The surface covered by this nanobody comprised a helical stretch rich in aromatic side chains, a neighbouring strand and its loops, and a short helix near the target's C-terminus. The target was a mitochondrial-like single-stranded DNA-binding protein (isoform X1) from Comatulida, possibly a single domain of it.

Target sequence: MLRRSLIWVVAQRWMSSEPTRVEKSVNKVVLIGRIGREPEMRGSQENPCTAFPLATSENFKDKTGEYQQKTQWHRIVIFRPWLKDTVYTYAKKGSRIYLEGKIEYGQYTDDDGNTNFTTSVVADDVIFLDHRSGWTYWLE

Starting nanobody: QVQLVESGGGLVRTGGSLRLSCAASGSDARFYVYKWYRQAPGLQREWIATIFPNGKTEYASSVEGRFTGSRENEETVYLYLNNLEPEDTAVYYCEVLNLLTEEPYWGQGTQVTVSS

Computed backbone of the complex, before any changes:
Amino acid sequence: MLRRSLIWVVAQRWMSSEPTRVEKSVNKVVLIGRIGREPEMRGSQENPCTAFPLATSENFKDKTGEYQQKTQWHRIVIFRPWLKDTVYTYAKKGSRIYLEGKIEYGQYTDDDGNTNFTTSVVADDVIFLDHRSGWTYWLE
Amino acid sequence: QVQLVESGGGLVRTGGSLRLSCAASGSDARFYVYKWYRQAPGLQREWIATIFPNGKTEYASSVEGRFTGSRENEETVYLYLNNLEPEDTAVYYCEVLNLLTEEPYWGQGTQVTVSS
Repeated sequence: MLRRSLIWVVAQRWMSSEPTRVEKSVNKVVLIGRIGREPEMRGSQENPCTAFPLATSENFKDKTGEYQQKTQWHRIVIFRPWLKDTVYTYAKKGSRIYLEGKIEYGQYTDDDGNTNFTTSVVADDVIFLDHRSGWTYWLE
Repeated sequence: QVQLVESGGGLVRTGGSLRLSCAASGSDARFYVYKWYRQAPGLQREWIATIFPNGKTEYASSVEGRFTGSRENEETVYLYLNNLEPEDTAVYYCEVLNLLTEEPYWGQGTQVTVSS
């Protein structure tokens, strides 16, 4: 299962239309978190991407007054050629990264014929924050 | 500048095998991604394999199971072409992508001809 339908559907939407000049809008996501699984190469041969889940965590006070930790998982995809290859090569499970990108919505039909809706962050920049697990200073 | 040398092409019968090599020298070799492409006459250039600095490999579906890439060291990769068919006849190119500098380099290509 090297190529997941989710990534294919997201890539298809990116390729479906030519942008025109429109009213200004902003679609920006900034995250710092930890990579939850080894990044994978996904997508079509014409539009490959690197994909991985990213965890962010926060504390909150529950209804009983106790502090709890809530972890949220974000679907990250990277299409930019140099960035996708760098992240695919050097990022590992547990790598701490900063990223900037945009939120994208997609859908796919699974093997059972069900429509599934997806949310992804398409990353435009990634900075490794943990020097031992990512892009390193070994040239130093 | 990166010095890039491809070799290993030639004439082979259907069902035969070849080993292509791509050697790229440079001080940044540990950051090199090696990508293999082929181009048959009258067709668009087709990506077929990628060999990453950490040894991971990816293959086009058209060659998966028959072609195997390996990294001999930072400066040399091989592409093993097995069970060749006439449709595999093409010029095979090596591209080196330097992830540190974001600079690509291309080889001159090596001819592979598969006879029936």

Residues were numbered sequentially along each chain, not by an antibody scheme. All structures were predicted, and the binding outcomes were computed from their interfaces rather than measured. Each design made replacements in the template, the best nanobody so far, and was compared with it.

## Design 1: L99I

L99I moved a side-chain branch closer to the CDR3 backbone. The starting nanobody could not be placed reliably on the target, so L99 had no known partners. Predicted affinity was lower. The variant's placement was also uncertain, leaving no contacts to explain the result.

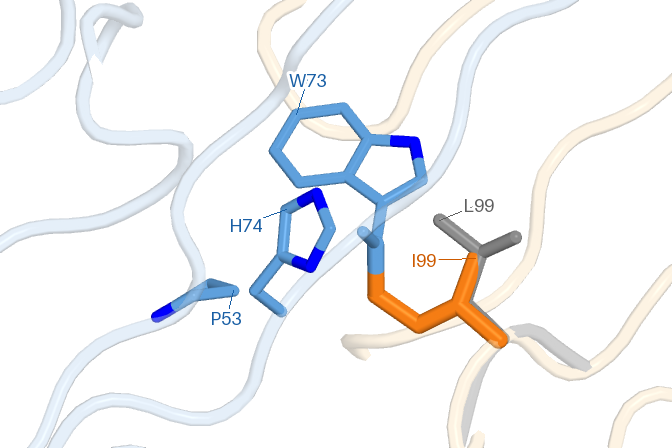
L99I, with the old binder laid onto the new pose, shows the old side chain in gray, the new one in orange, and target P53, W73 and H74 in blue. Each close-up shows one of several predicted models, with close polar atoms joined by dashes; some don't hold up in repeat predictions, and the text doesn't count them.

## Design 2: F31W+N54Q+L100I

This design enlarged a CDR1 ring, lengthened a CDR2 amide and reshaped a CDR3 leucine, none of which had established contacts. The predicted effect was negative. No dependable binding mode emerged, and the three replacements could not be judged separately.

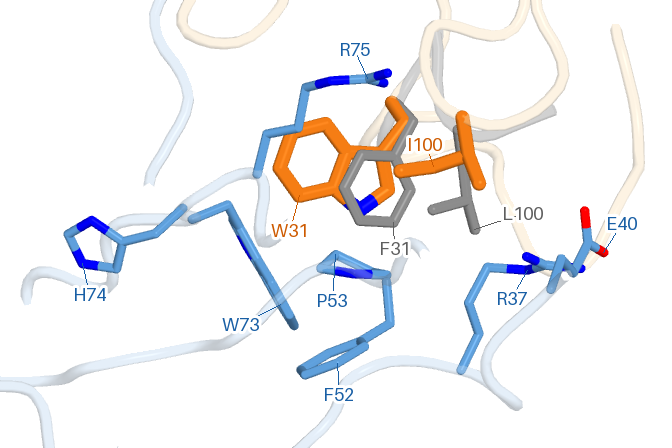
F31W and L100I are shown with target residues including R37, W73 and R75, with the old binder laid onto the new pose.

## Design 3: Y32N+F52W+K56R

Y32N removed a ring from CDR1, while F52W+K56R enlarged two CDR2 side chains. The old residues' partners were unknown. The combination was predicted to impair binding, and the still uncertain complex offered no explanation.

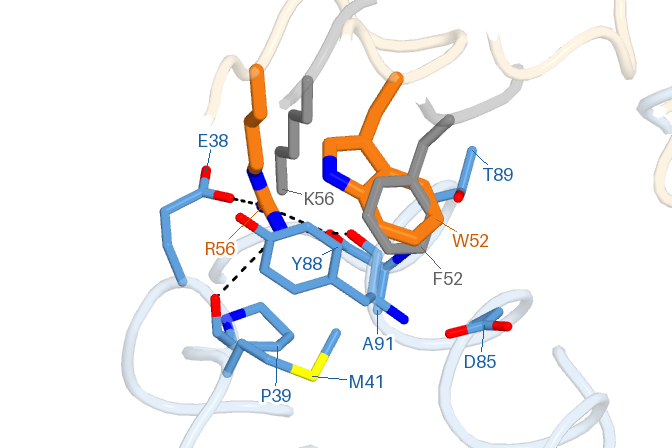
F52W and K56R are shown with target residues including E38, M41, D85 and Y88.

## Design 4: F52I

F52I exchanged a flat CDR2 ring, as yet without defined contacts, for a branched aliphatic group. It was predicted to be harmful. The nanobody again found no settled position, so the cause was unclear, and the starting sequence remained the template.

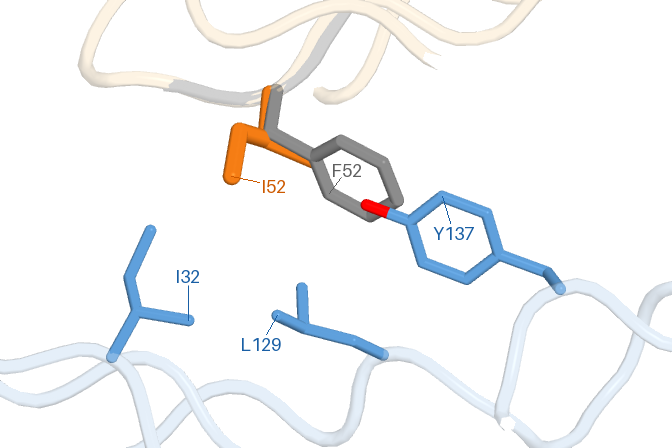
F52I is shown with target I32, L129 and Y137, with the old binder laid onto the new pose.

## Design 5: P104N

P104N put a small polar amide in place of a proline late in CDR3, whose contacts were likewise undefined. Predicted affinity was much higher, and this design became the template.

A credible complex now appeared. CDR2 lay against target E38, M41, Y88 and T89, and CDR3 against target W82 and D85. N104 itself only grazed W82, so its own contact hardly explained the gain. Proline restricts the backbone and lacks an amide hydrogen, and its removal may have let CDR3 adopt a shape that suited this surface.

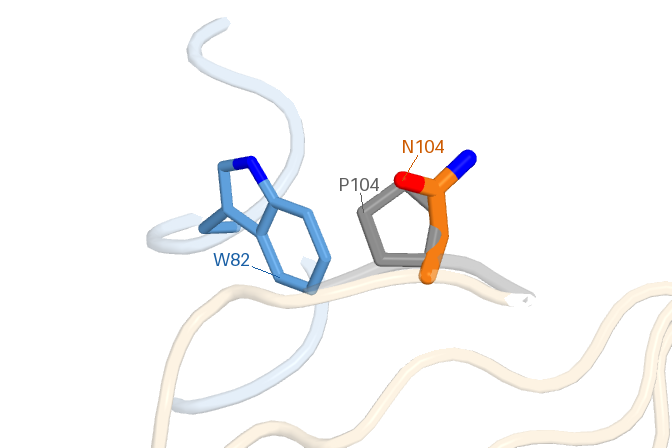
P104N is shown with target W82.

## Design 6: K56R+L99R+E102S

In the template's CDR2, K56 formed a salt bridge with target E38, packed against target Y88 and hydrogen-bonded to its backbone. In CDR3, L99 rested against target D85, and E102 against target W82. The three replacements together were predicted to diminish binding sharply, and the nanobody lost its defined placement. Burying a charge at 99 or shortening residue 102 could have disturbed CDR3, but neither was isolated here.

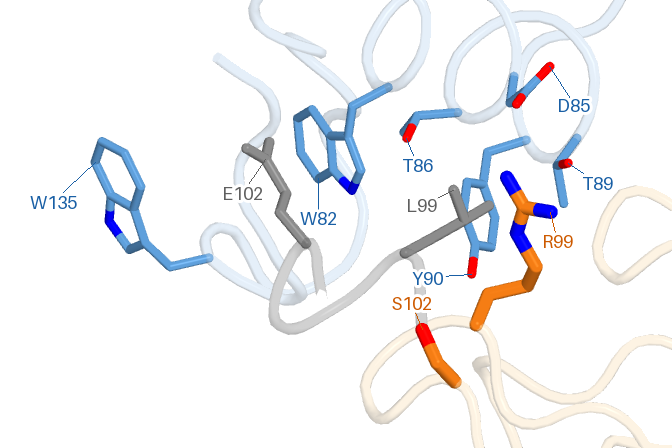
L99R and E102S are shown with target residues including W82, D85 and T89.

## Design 7: R30L

R30L removed a positive charge from CDR1, where R30 made only slight contact with target Y90 and W138. The predicted effect was negative. Leucine brushed the same two rings, so the contacts did not explain the decline, although arginine's reach or charge may have mattered.

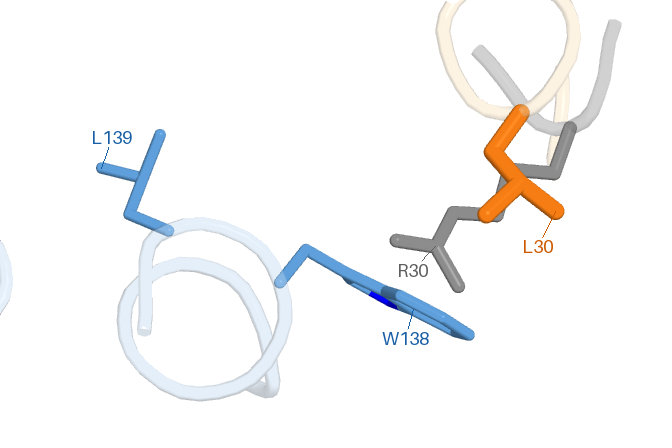
R30L is shown with target W138 and L139.

## Design 8: F52Q+N54Q+L99F

Binder F52 packed against target M41, D85 and Y88. Binder N54 lay against target T89 and hydrogen-bonded to its backbone, while L99 touched target D85. With all three replaced, predicted affinity was far lower, and the complex became uncertain. Losing a ring, lengthening a well-placed amide and adding bulk in CDR3 were all plausible causes.

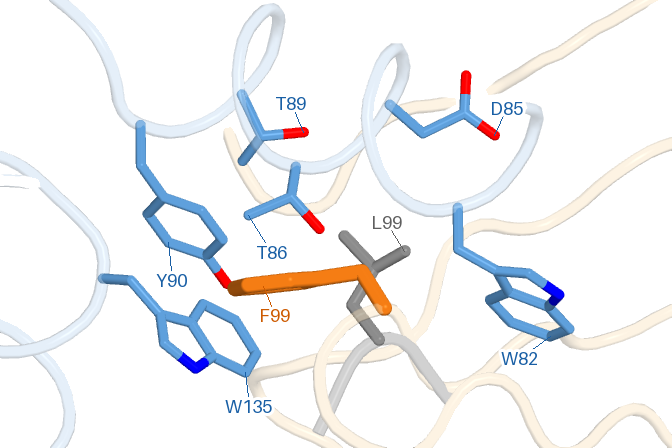
L99F is shown with target residues including W82, D85 and T89, with the variant laid onto the earlier design's pose.

## Design 9: F52M

F52M substituted a flexible hydrophobic chain for the CDR2 ring that lay against target M41, D85 and Y88. It was predicted to impair binding severely, and no reliable placement survived. Hydrophobicity alone was apparently insufficient. Together with the earlier isoleucine result, this suggested that the site favored a rigid, flat ring.

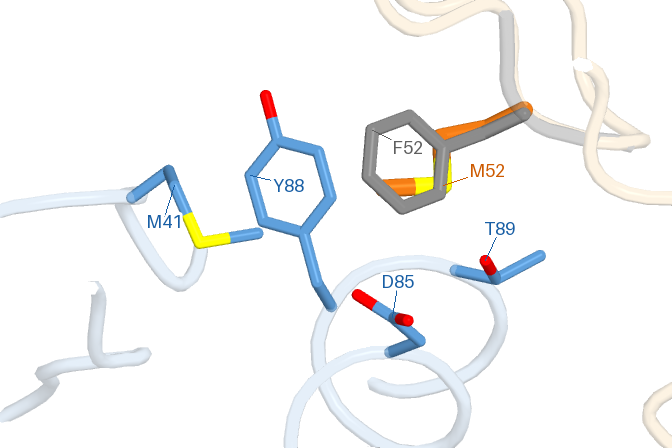
F52M is shown with target M41, D85, Y88 and T89.

## Design 10: K56R

K56R was made alone, at the CDR2 lysine that bridged to target E38 and contacted the ring and backbone of target Y88. It was predicted to boost binding and was carried into the template.

Arginine kept those interactions and added hydrogen bonds to the target's P39 backbone and Y88 side chain. Binder R30 also settled against target W138. The guanidinium group offers several hydrogen-bond donors, which probably suited this cluster of oxygens. The predicted losses in designs 3 and 6 therefore likely arose from the accompanying replacements.

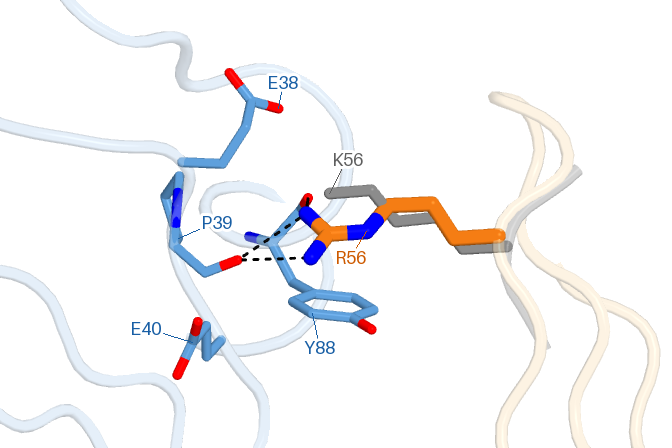
K56R is shown with target E38, P39, E40 and Y88.

## Design 11: E102S

E102S shortened and neutralized a CDR3 side chain that packed against target W82. The predicted effect was strongly negative.

Serine still contacted W82, and other contacts even appeared: binder K35 formed a salt bridge with target D85, while binder L99 touched target T89 and made a backbone hydrogen bond to W82. Binder R30 lost its packing against target W138. These changes did not readily explain so large a drop, but glutamate's length or charge seemed important, consistent with design 6.

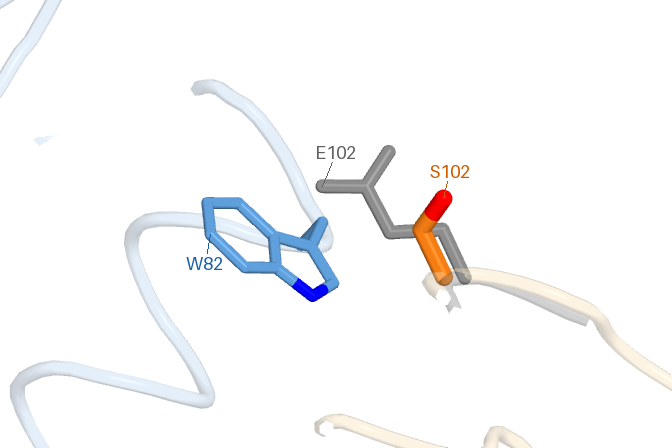
E102S is shown with target W82.

## Design 12: E103T

E103T neutralized the next CDR3 glutamate, which only skimmed target W82. It was predicted to be harmless, with no clear gain, and the template was kept. Threonine made similarly light contact, suggesting a peripheral position. Binder R30 again lost its packing against target W138, so that contact appeared dispensable.

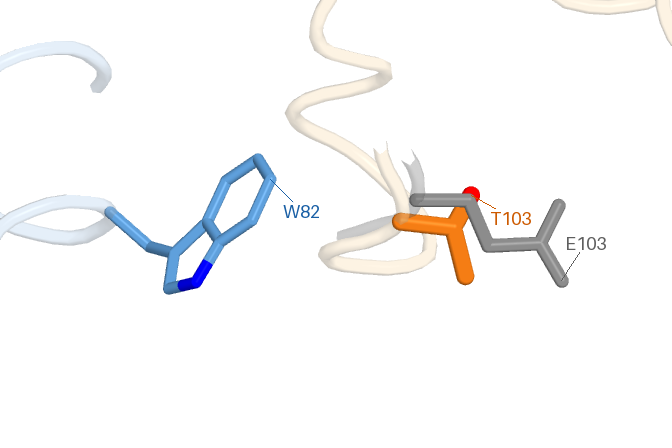
E103T is shown with target W82.

## Design 13: E58V

In CDR2, E58 packed against target M41 and Y88 and hydrogen-bonded to Y88. With valine in its place, predicted affinity was essentially unchanged, and the template stood. The shorter side chain lost the hydrogen bond and scarcely reached either residue. That bond may have done little more than repay the cost of stripping water from the carboxylate.

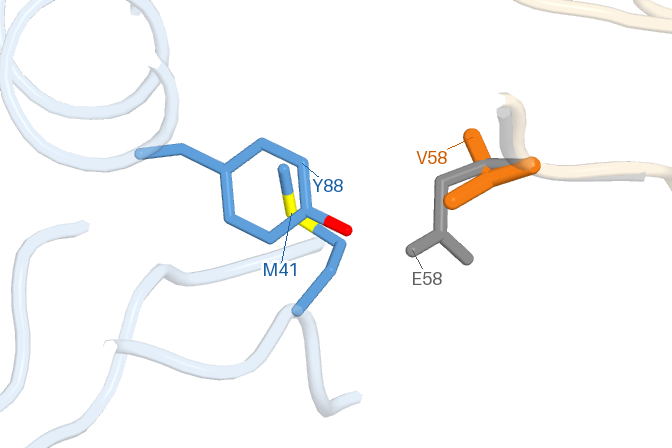
E58V is shown with target M41 and Y88.

## Design 14: F52Y+L97G+E103T

This design added a hydroxyl to the CDR2 ring that packed against target D85 and Y88. In CDR3, it removed the L97 side chain, which lay against target W82, and replaced E103, which grazed that residue. The set was predicted to improve binding and became the template.

Y52 kept the ring's packing and added a hydrogen bond to D85, which also gained a salt bridge from binder K35. G97 and T103 made little contact with W82, while binder N104 now packed against it. Tyrosine plausibly suited a site that was both aromatic and acidic, and glycine may have made room for W82. E103T alone had made no predicted difference, but the shares of F52Y and L97G could not be separated.

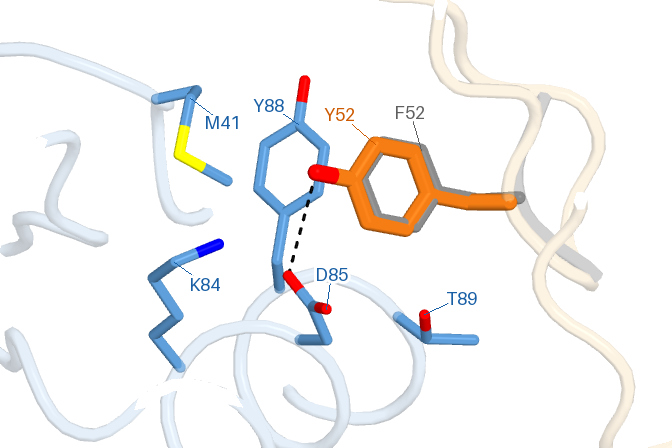
F52Y is shown with target M41, K84, D85, Y88 and T89.

## Design 15: V33T+E58V+G97L

V33T altered a CDR1 residue with no persistent target contact. E58V removed the glutamate that contacted target M41 and Y88, and G97L restored leucine where glycine lay lightly against target W82. Together they were predicted to be very harmful.

L97 packed against W82 again, V58 touched only Y88, and T33 made no steady contact. Binder K35 lost its salt bridge with target D85, and binder R56 its packing against target E38. Because E58V had been tolerated earlier, crowding by leucine or added polarity at 33 seemed likelier causes, though neither was isolated.

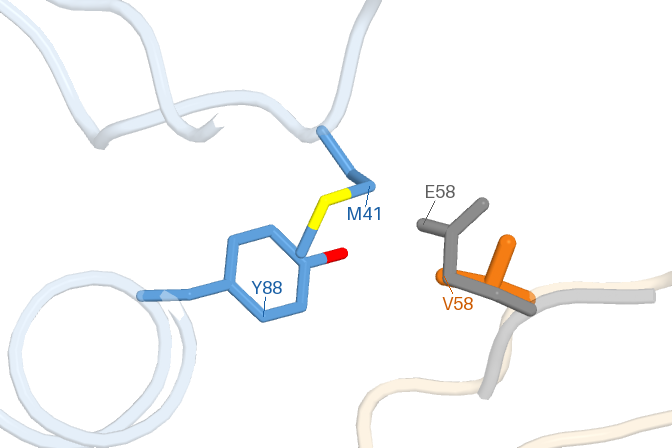
E58V is shown with target M41 and Y88.

## The resulting interface

Design 14 was the best overall, carrying F52Y+K56R+L97G+E103T+P104N. Its predicted affinity was far higher than that of the starting nanobody, although its modelled interface was only moderately confident.

Final nanobody: QVQLVESGGGLVRTGGSLRLSCAASGSDARFYVYKWYRQAPGLQREWIATIYPNGRTEYASSVEGRFTGSRENEETVYLYLNNLEPEDTAVYYCEVGNLLTETNYWGQGTQVTVSS

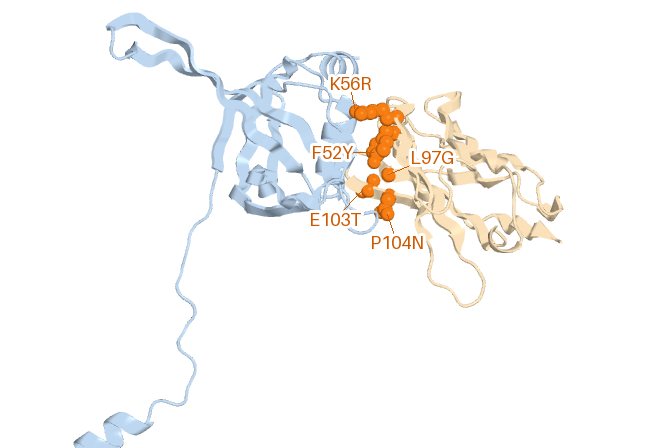
The whole final complex shows the target in pale blue, the binder in pale orange, and side chains that differ from the start as orange spheres.

The predictions favored a binder whose CDR2 engaged target Y88 and the acidic residues nearby. This meant a six-membered aromatic ring at 52, with tyrosine able to hydrogen-bond to target D85, and arginine at 56 to reach target E38 and backbone oxygens. Binder K35 paired with D85, and N54 bonded to the target's T89 backbone, though neither was tested alone.

Around target W82, the predictions favored asparagine over proline at binder position 104 and the retention of E102 and L99, with glycine at 97 supported only in combination. At the edges, binder F31 and L100 covered target W138, while framework W47 and S61 met target Q45. Binder positions 58 and 103 each tolerated a small uncharged residue when changed alone. The choices predicted to be worth avoiding were a non-aromatic residue at 52, serine at 102, proline at 104 and, less strongly, leucine at 30 or isoleucine at 99.